Sequence variation in an antibody Fv against D-alanine--poly(phosphoribitol) ligase subunit 2

The site on D-alanine--poly(phosphoribitol) ligase subunit 2 from Acidobacteriota posed a mixed chemical problem. A phenylalanine, prolines and a leucine lay among acidic and basic side chains, so a binder had to cover nonpolar surface while accommodating the charges around it. All structures and binding effects described here were inferred by computation, and none was observed experimentally.

Target sequence: MDKRAKITEIIERVSRKKAPGSDESLFDSGLLDSFALPDMVSELEAAFGVKIPDSDLNPRKFDTIERIETYLESLQ

Starting Fv sequence: VH: QVQLVQSGAEVKKPGASVKVSCKAFGYTFTRGFMHWVRQAPGQGLEWVGWIRLGRGITRYAQKFQGRVTMTRDTSISTAYMELSRLRSDDTAVYYCARINSPRIDAMDSWGQGTMVTVSS VL: DIQMTQSPSSVSASVGDRVTIACQASQYIEDYLNWYQQRPGKAPQLLIYKASNLYSGVPSRFSGSGSGTDFTLTINSLQPEDFATYYCQQSFYLPYTFGGGTKLEIK

Modelled complex:
């Protein structure tokens, strides 16, 4: 089970666009916005069986595929 | 142009529940978020939570977790907040407030407020 | 939760005065800070979003500044209709939190 592949799939579903490189900003590029963040977090919680604390819900924690992967690993 | 109209004032006894409605007029109900904010008499504003109108995802402030439920019915453009096990310190005006655009990302439409009085 | 501290809690001023209201966040929130005006008996209304952007229809005598943890709302040339309570609110992450409010009274 490839975490990065799951994350990429979720980003493409939420944004309805092709995911960028794994170190490229998702929010500065405009691919995701503040309306998309909760949708993405909800899908990440479901796909990885985790609960993401409200204190971590900000664009900086989720700004790249690499950051999302590292963050999810920290919850396990 | 978005207009939010809330249900009327309610008087409840401790231990009861209340369900406040917020009907949206204008257009595109499923875009954005409906927030609920309350204000006790003579006090400041307190965020209760939000519902993502498209997907129905909710987040609540921890002090209301387990007592509040936010829902919406997209067929009638209406959001709801239900608060259970009411206490006297739940007496407040409850506002629905909408974030309409990610560019502004702020509560730019507000309902008129619903007074909920909890008294024995 | 992020605590938002407003000062002063109330202020009296005359028409034409310049009034400054401070808001301090307990943690770094970048520029995710909004200001609302609430007239007596009315719902709040958005004045400023993202620290410094004037919402459509808000008079230019209102301005906001700051980033990080320290923010200000300034009213240049106070008008009688500015009698209200003002709230800052952070939107950096959940739960959203408001300052305690600043009540502006016109002498």
């Amino acid at each position: 089970m490839d975490k990065r592949a799951k994350i990429t799939e979720i980003i493409e579903r939420v944004s309805r666009k092709k995911a960028p490189g794994s170190d490229e900003s998702l929010f500065d590029s405009g691919l995701l916005d503040s309306f998309a963040l909760p949708d993405m977090v909800s899908e990440l919680e479901a796909a990885f069986g985790v609960k993401i604390p409200d204190s971590d819900l900000n664009p900086r924690k989720f700004d790249t595929i690499e950051r999302i992967e590292t963050y999810l690993e920290s919850l396990q | 142009q978005v207009q939010l109209v809330q249900s009327g004032a309610e008087v409840k006894k401790p231990g009861a529940s209340v369900k406040v409605s917020c009907k949206a007029f204008g257009y595109t109900f499923t875009r954005g978020f409906m927030h609920w904010v309350r204000q006790a008499p003579g006090q400041g504003l307190e965020w209760v939570g939000w519902i993502r109108l498209g997907r129905g995802i909710t987040r609540y402030a921890q002090k209301f977790q387990g007592r509040v439920t936010m829902t919406r019915d997209t067929s009638i453009s209406t959001a709801y907040m239900e608060l259970s096990r009411l206490r006297s310190d739940d007496t407040a005006v409850y506002y629905c407030a909408r974030i309409n655009s990610p560019r502004i990302d702020a509560m730019d439409s507000w309902g008129q407020g619903t007074m909920v009085t909890v008294s024995s | 939760d992020i605590q938002m501290t407003q000062s002063p809690s109330s202020v009296s001023a005359s028409v034409g005065d310049r009034v400054t209201i401070a808001c301090q966040a307990s943690q770094y929130i970048e520029d995710y800070l909004n200001w609302y005006q609430q007239r007596p008996g009315k719902a709040p209304q958005l004045l400023i979003y993202k620290a410094s952007n004037l919402y459509s229809g808000v008079p230019s005598r209102f301005s906001g500044s700051g980033s990080g943890t320290d923010f200000t709302l300034t009213i240049n040339s106070l008008q009688p209709e500015d009698f209200a309570t003002y709230y800052c609110q952070q939107s950096f992450y959940l739960p959203y939190t408001f300052g305690g409010g600043t009540k502006l009274e016109i002498k």

Residues are numbered sequentially along each chain. In the starting model, the heavy chain surrounded target Phe35 and Pro38 and paired its CDR-H2 arginines with nearby carboxylates, while the light chain reached target Asp54, Leu57 and Arg60. Each step was compared with the parent sequence, meaning the highest-ranked design up to that point.

Heavy R59K was predicted to impair binding. In CDR-H2, Arg59 had formed salt bridges with target Glu45 and Asp54 and rested against Leu57. Lysine kept the charge but may have spanned these acids less well than the broad guanidinium group, although the variant could not be placed reliably.

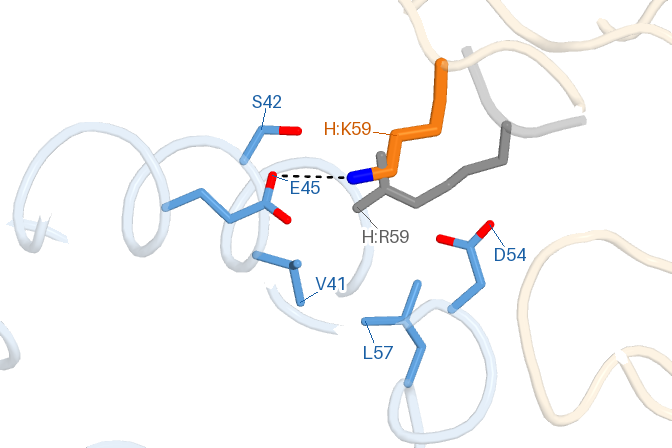
Heavy R59K near target Glu45, Asp54 and Leu57, with the old side chain in gray, the new one in orange and target residues in blue. Throughout, dashed lines are the polar contacts of just the one model drawn; only those that persist from model to model count as bonds in the text.

The double mutation heavy F33N/P102H ranked lower than the parent sequence. Phe33 in CDR-H1 had covered target Phe35 and Pro38, and Pro102 in CDR-H3 had lain against target Asp33 and Phe35. More polar side chains plausibly suited this patch poorly, but the binding geometry was uncertain and the two effects could not be separated.

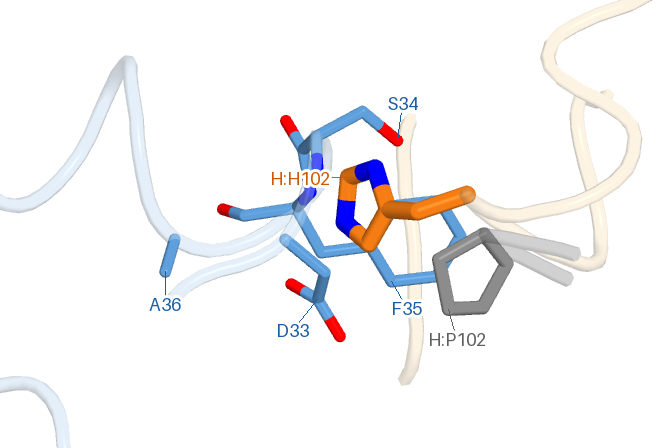
Heavy P102H, overlaid on the parent pose, beside target Asp33, Ser34 and Phe35.

Light L94F was disfavored by the calculation. Leu94 in CDR-L3 had fitted against target Asp54 and Leu57. Phenylalanine is also hydrophobic, so its larger, rigid ring was the likelier difficulty, though no dependable model of the complex emerged to show this.

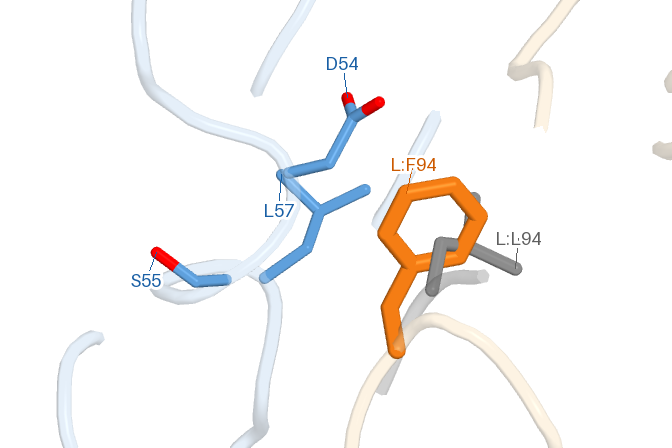
Light L94F beside target Asp54, Ser55 and Leu57.

With light Y93F, predicted affinity was essentially unchanged, and the parent sequence was kept. Either ring at this CDR-L3 position only grazed target Ser55 and Asn58, suggesting that the tyrosine hydroxyl contributed little.

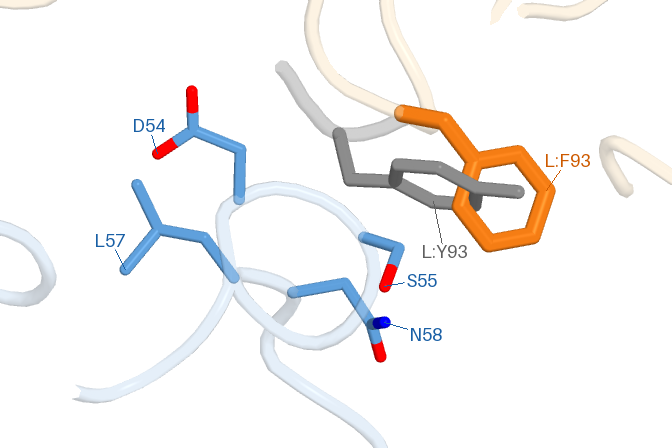
Light Y93F near target Ser55 and Asn58.

Light F92Y/L94P was computed to be unfavorable. In CDR-L3, Phe92 had made marginal contact with target Leu57 and Asn58, while Leu94 had sat against target Asp54 and Leu57. Proline could have removed that packing and constrained the loop, but the variant's placement was unresolved and the added hydroxyl may also have mattered.

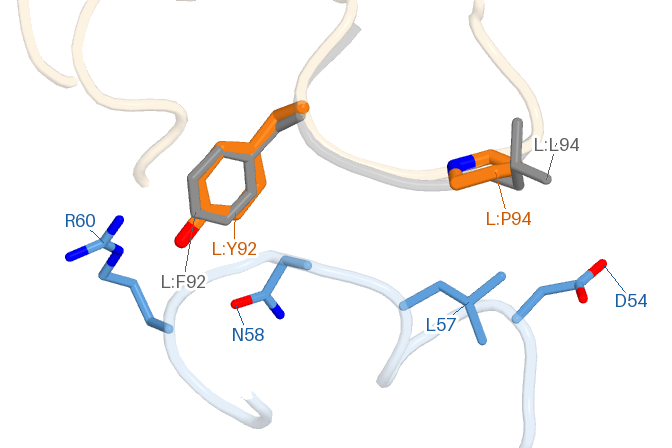
Light F92Y/L94P, overlaid on the parent pose, with target Asp54, Leu57, Asn58 and Arg60.

Light I29V was predicted to improve binding and entered the parent sequence. Neither residue at this CDR-L1 position made persistent contact with the target, so the contacts did not explain the gain. An indirect effect on the seating of the loop was possible.

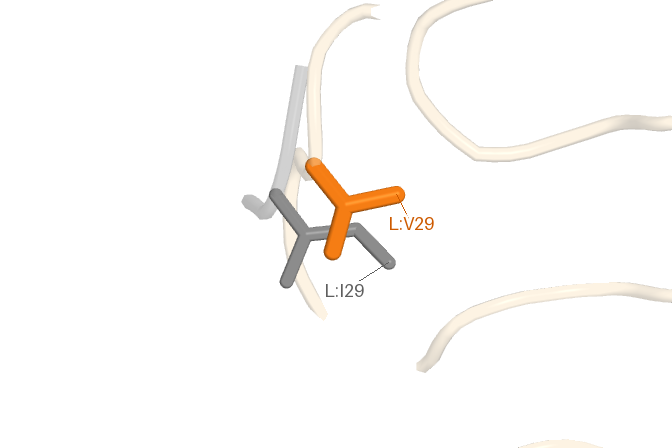
Light I29V, with no target residue close enough to be drawn.

Predicted affinity rose with heavy I99V, which was carried forward. Both isoleucine and valine at this CDR-H3 position lay against target Phe35. Valine retains the branched hydrocarbon shape with one carbon fewer, and may have let the target ring settle more comfortably among the heavy-chain loops.

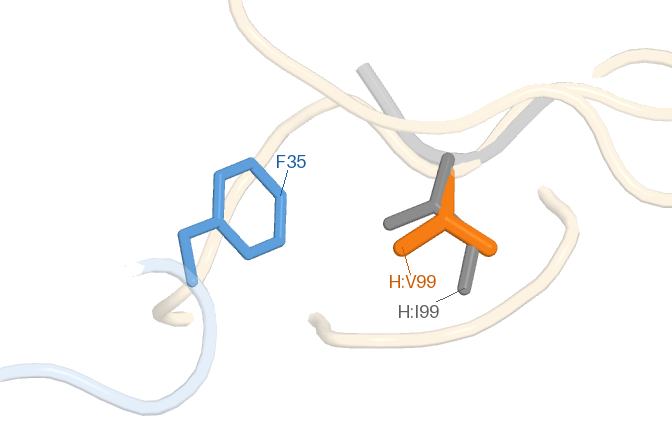
Heavy I99V beside target Phe35.

The combination heavy R59K/light Y96R ranked higher and became the parent sequence. By this step, heavy Arg59 was pairing only with target Asp54. Lys59 kept that salt bridge and also pressed against the aspartate, despite approaching the like charge of target Lys51. Light position 96 in CDR-L3 had no lasting target contact as tyrosine or arginine. Elsewhere, packing was gained between heavy Arg55 and target Glu43, light Phe92 and target Pro59, and light Leu94 and target Leu57, suggesting a broader adjustment of the interface. Because R59K alone had been disfavored, Y96R may have contributed, but the parent had changed in between and neither mutation could be credited separately.

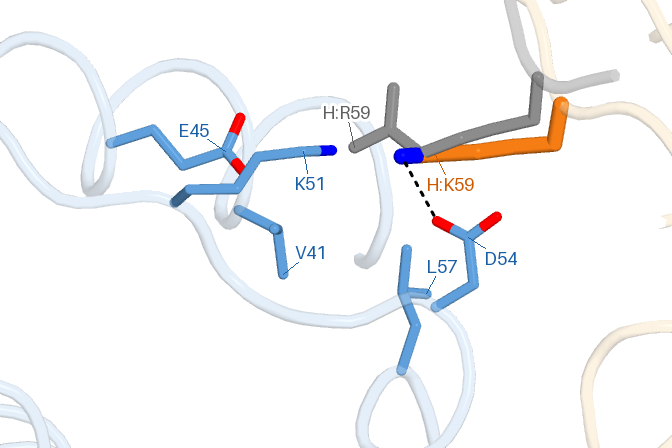
Heavy R59K near target Glu45, Lys51, Asp54 and Leu57.

Predicted affinity fell sharply with light Y93K. Tyr93 had only brushed target Ser55 and Asn58, too little to explain so large a loss, and the variant had no well-defined binding mode. Since phenylalanine had been tolerated, an aromatic ring may have supported CDR-L3 in a way that a flexible, charged chain could not.

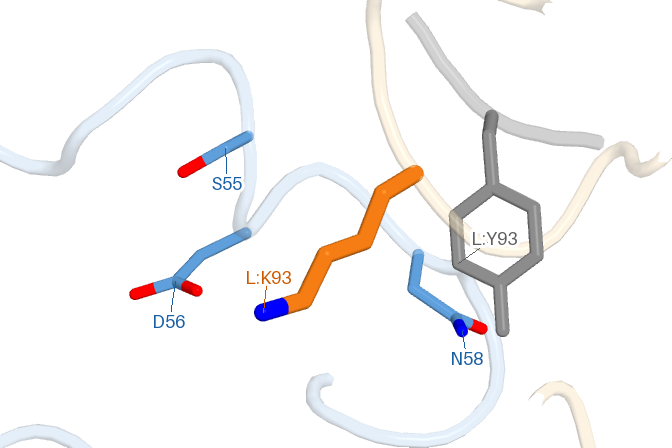
Light Y93K near target Ser55, Asp56 and Asn58.

Heavy R31L/light Y32W was strongly disfavored by the calculation. In the parent, heavy Arg31 in CDR-H1 had skimmed target Phe35, and light Tyr32 in CDR-L1 had just reached target Pro59. These slight contacts did not account for the result, and the variant's orientation was uncertain. Either the lost charge or the bulkier indole could have disturbed the loops.

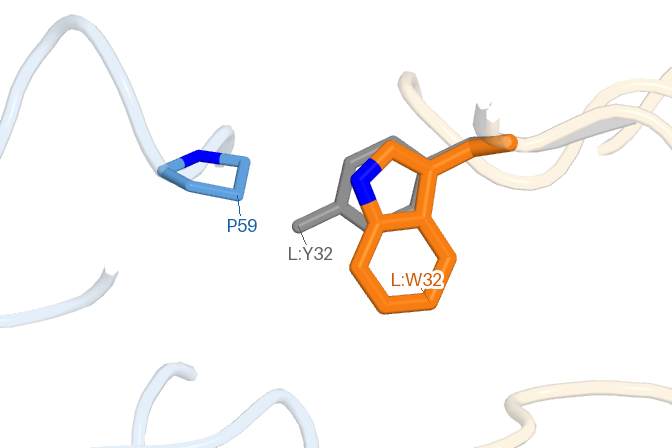
Light Y32W, overlaid on the parent pose, beside target Pro59.

Heavy V99M ranked lower. Methionine still met target Phe35, as valine had, but heavy Arg55 lost its packing against target Glu43. Valine had now outranked both isoleucine and methionine, consistent with a restricted space that suited a compact hydrophobic residue.

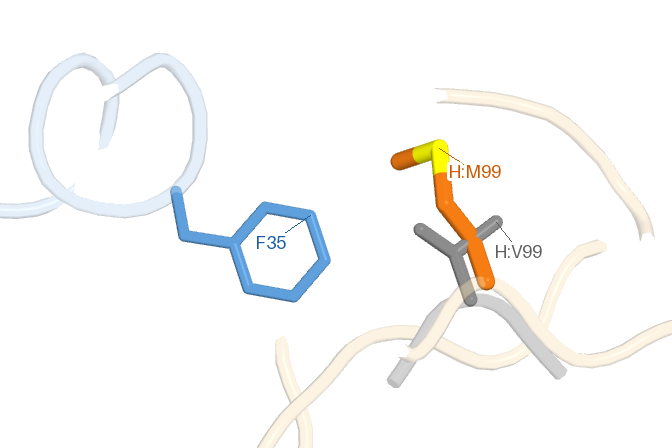
Heavy V99M beside target Phe35.

Light E30W was predicted to impair binding severely. Glu30 in CDR-L1 had lain along target Arg60 and formed a salt bridge with it. Tryptophan can stack against arginine but cannot neutralize it, and no credible bound arrangement was obtained. Loss of the charge pair, perhaps compounded by bulk, was a reasonable explanation.

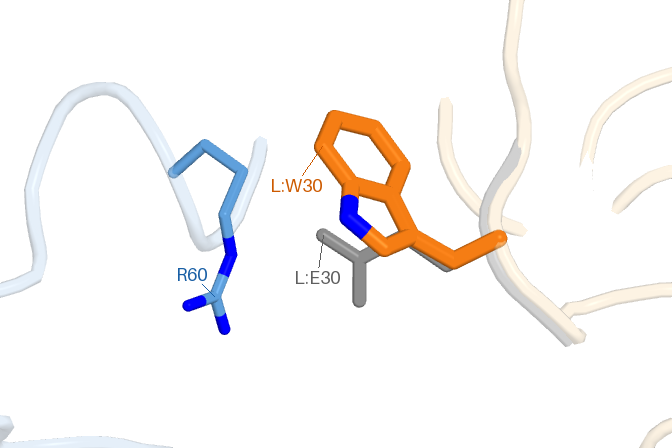
Light E30W, overlaid on the parent pose, beside target Arg60.

Heavy G32W/light F92S ranked far below the parent sequence. Heavy Gly32 in CDR-H1 had been at the fringe of target Phe35, while light Phe92 now covered target Asn58, Pro59 and Arg60. Tryptophan may have crowded the first region and serine left the second uncovered. The complex was poorly defined, and the share of each mutation remained unknown.

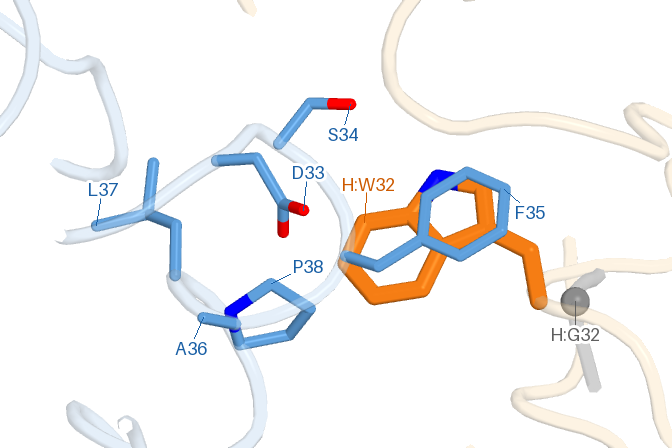
Heavy G32W, overlaid on the parent pose, with target Asp33 through Pro38.

Heavy N100V was computed to be unfavorable. Both side chains at this CDR-H3 position made only glancing contact with target Phe35, but packing between heavy Arg55 and target Glu43 disappeared. The local contacts offered no explanation, although the asparagine amide might have helped to shape the loop.

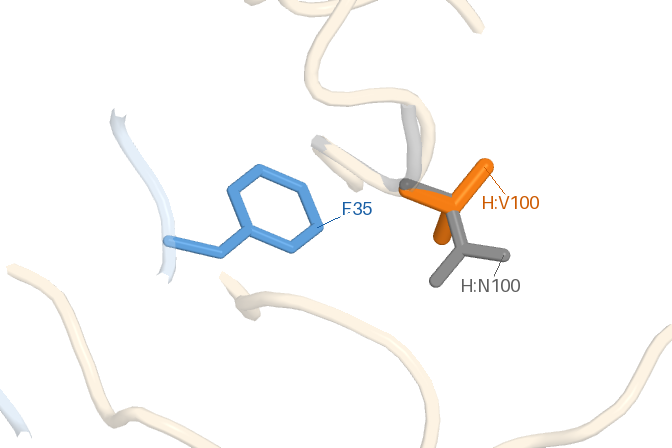
Heavy N100V near target Phe35.

With heavy R52V/K59Y, predicted affinity fell steeply. Arg52 in CDR-H2 had lain against target Phe35, hydrogen-bonded to its backbone and formed a salt bridge with target Asp39, while heavy Lys59 had paired with target Asp54. The variant could not be positioned with confidence. Removing both positive charges probably spoiled the match to this acidic surface, though neither mutation was tested alone.

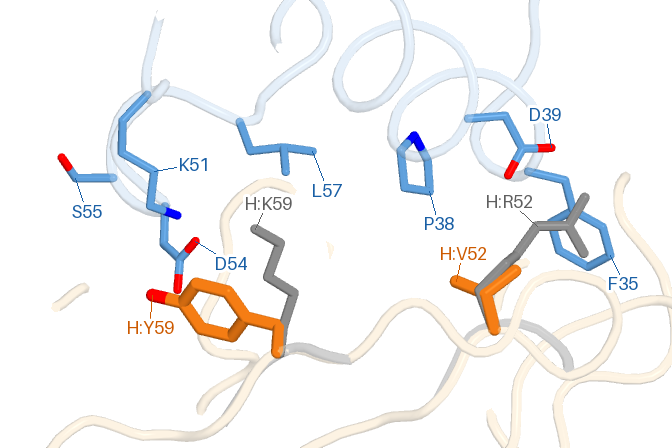
Heavy R52V/K59Y, overlaid on the parent pose, with target Phe35, Asp39, Lys51 and Asp54.

The calculation strongly disfavored light F92D. Aspartate formed a salt bridge with target Arg60, and light Tyr28 gained contact with the same arginine. However, the phenyl ring's packing across target Asn58, Pro59 and Arg60 was lost, as was that of heavy Arg55 against target Glu43. The new charge pair apparently could not repay the lost aromatic surface and the cost of stripping water from a carboxylate.

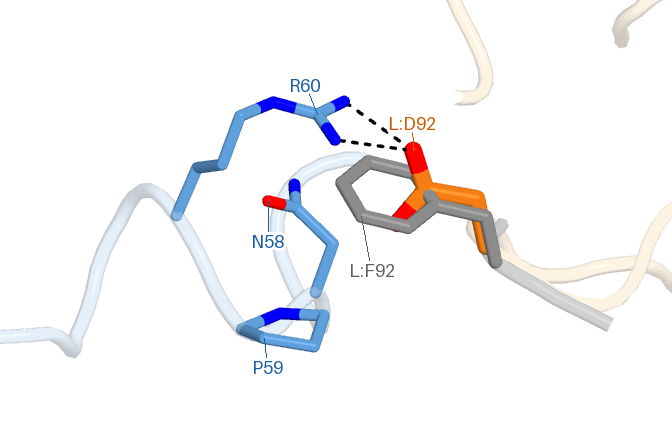
Light F92D beside target Asn58, Pro59 and Arg60.

Heavy P102F was computed to be highly unfavorable. Pro102 had nestled against target Asp33 and Phe35, whereas the variant gave no trustworthy binding geometry. Together with the earlier double mutation containing histidine here, this suggested that a larger ring could not replace the compact shape and backbone restraint of proline.

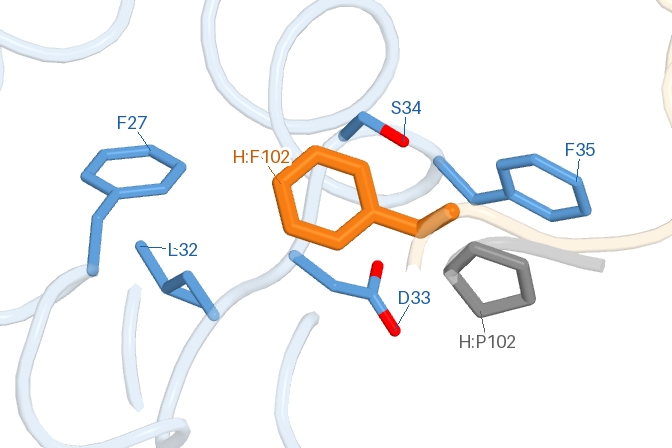
Heavy P102F, overlaid on the parent pose, with target Phe27, Leu32, Asp33 and Phe35.

The best design overall carried heavy R59K/I99V and light I29V/Y96R. It ranked far above the starting sequence in predicted binding, and its interface was modelled with moderate confidence.

Final Fv sequence: VH: QVQLVQSGAEVKKPGASVKVSCKAFGYTFTRGFMHWVRQAPGQGLEWVGWIRLGRGITKYAQKFQGRVTMTRDTSISTAYMELSRLRSDDTAVYYCARVNSPRIDAMDSWGQGTMVTVSS VL: DIQMTQSPSSVSASVGDRVTIACQASQYVEDYLNWYQQRPGKAPQLLIYKASNLYSGVPSRFSGSGSGTDFTLTINSLQPEDFATYYCQQSFYLPRTFGGGTKLEIK

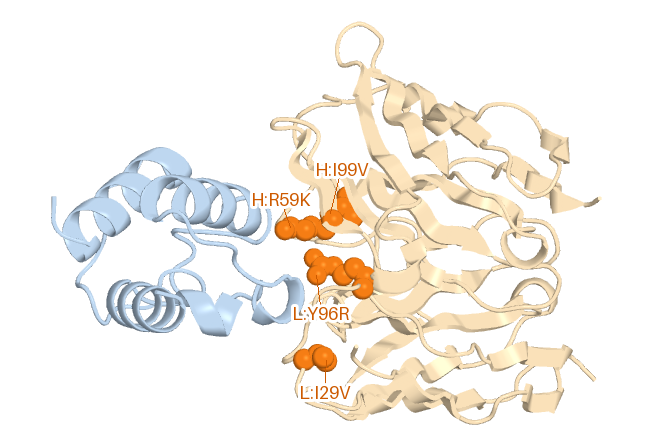
The whole final complex, with the target in pale blue, the binder in pale orange and side chains that differ from the start as orange spheres.

Taken together, the predictions favored a close-fitting nonpolar surround for target Phe35 and Pro38, built from aromatic heavy Phe33 and Trp50 and compact heavy Val99 and Pro102. Beside it, positive side chains met the target's acids: heavy Arg52 at target Asp39, heavy Arg55 at target Asp39 and Glu43, and heavy Lys59 at target Asp54. That lysine was favored only alongside light Arg96, in a parent already carrying light Val29 and heavy Val99. Heavy Ile57 contacted target Ser42 and heavy Asp105 hydrogen-bonded to target Ser34, although these positions, like heavy Trp50 and Arg55, were never varied.

On the light chain, the predictions favored acidic Glu30 opposite target Arg60, aromatic Phe92 over target Asn58 to Arg60, an aromatic ring at position 93, and aliphatic Leu94 against target Asp54 and Leu57. They argued against adding bulk around target Phe35, removing the residues that paired with the target's charges, exchanging aromatic packing for a charge, and assuming that a loop residue with little target contact was free to change.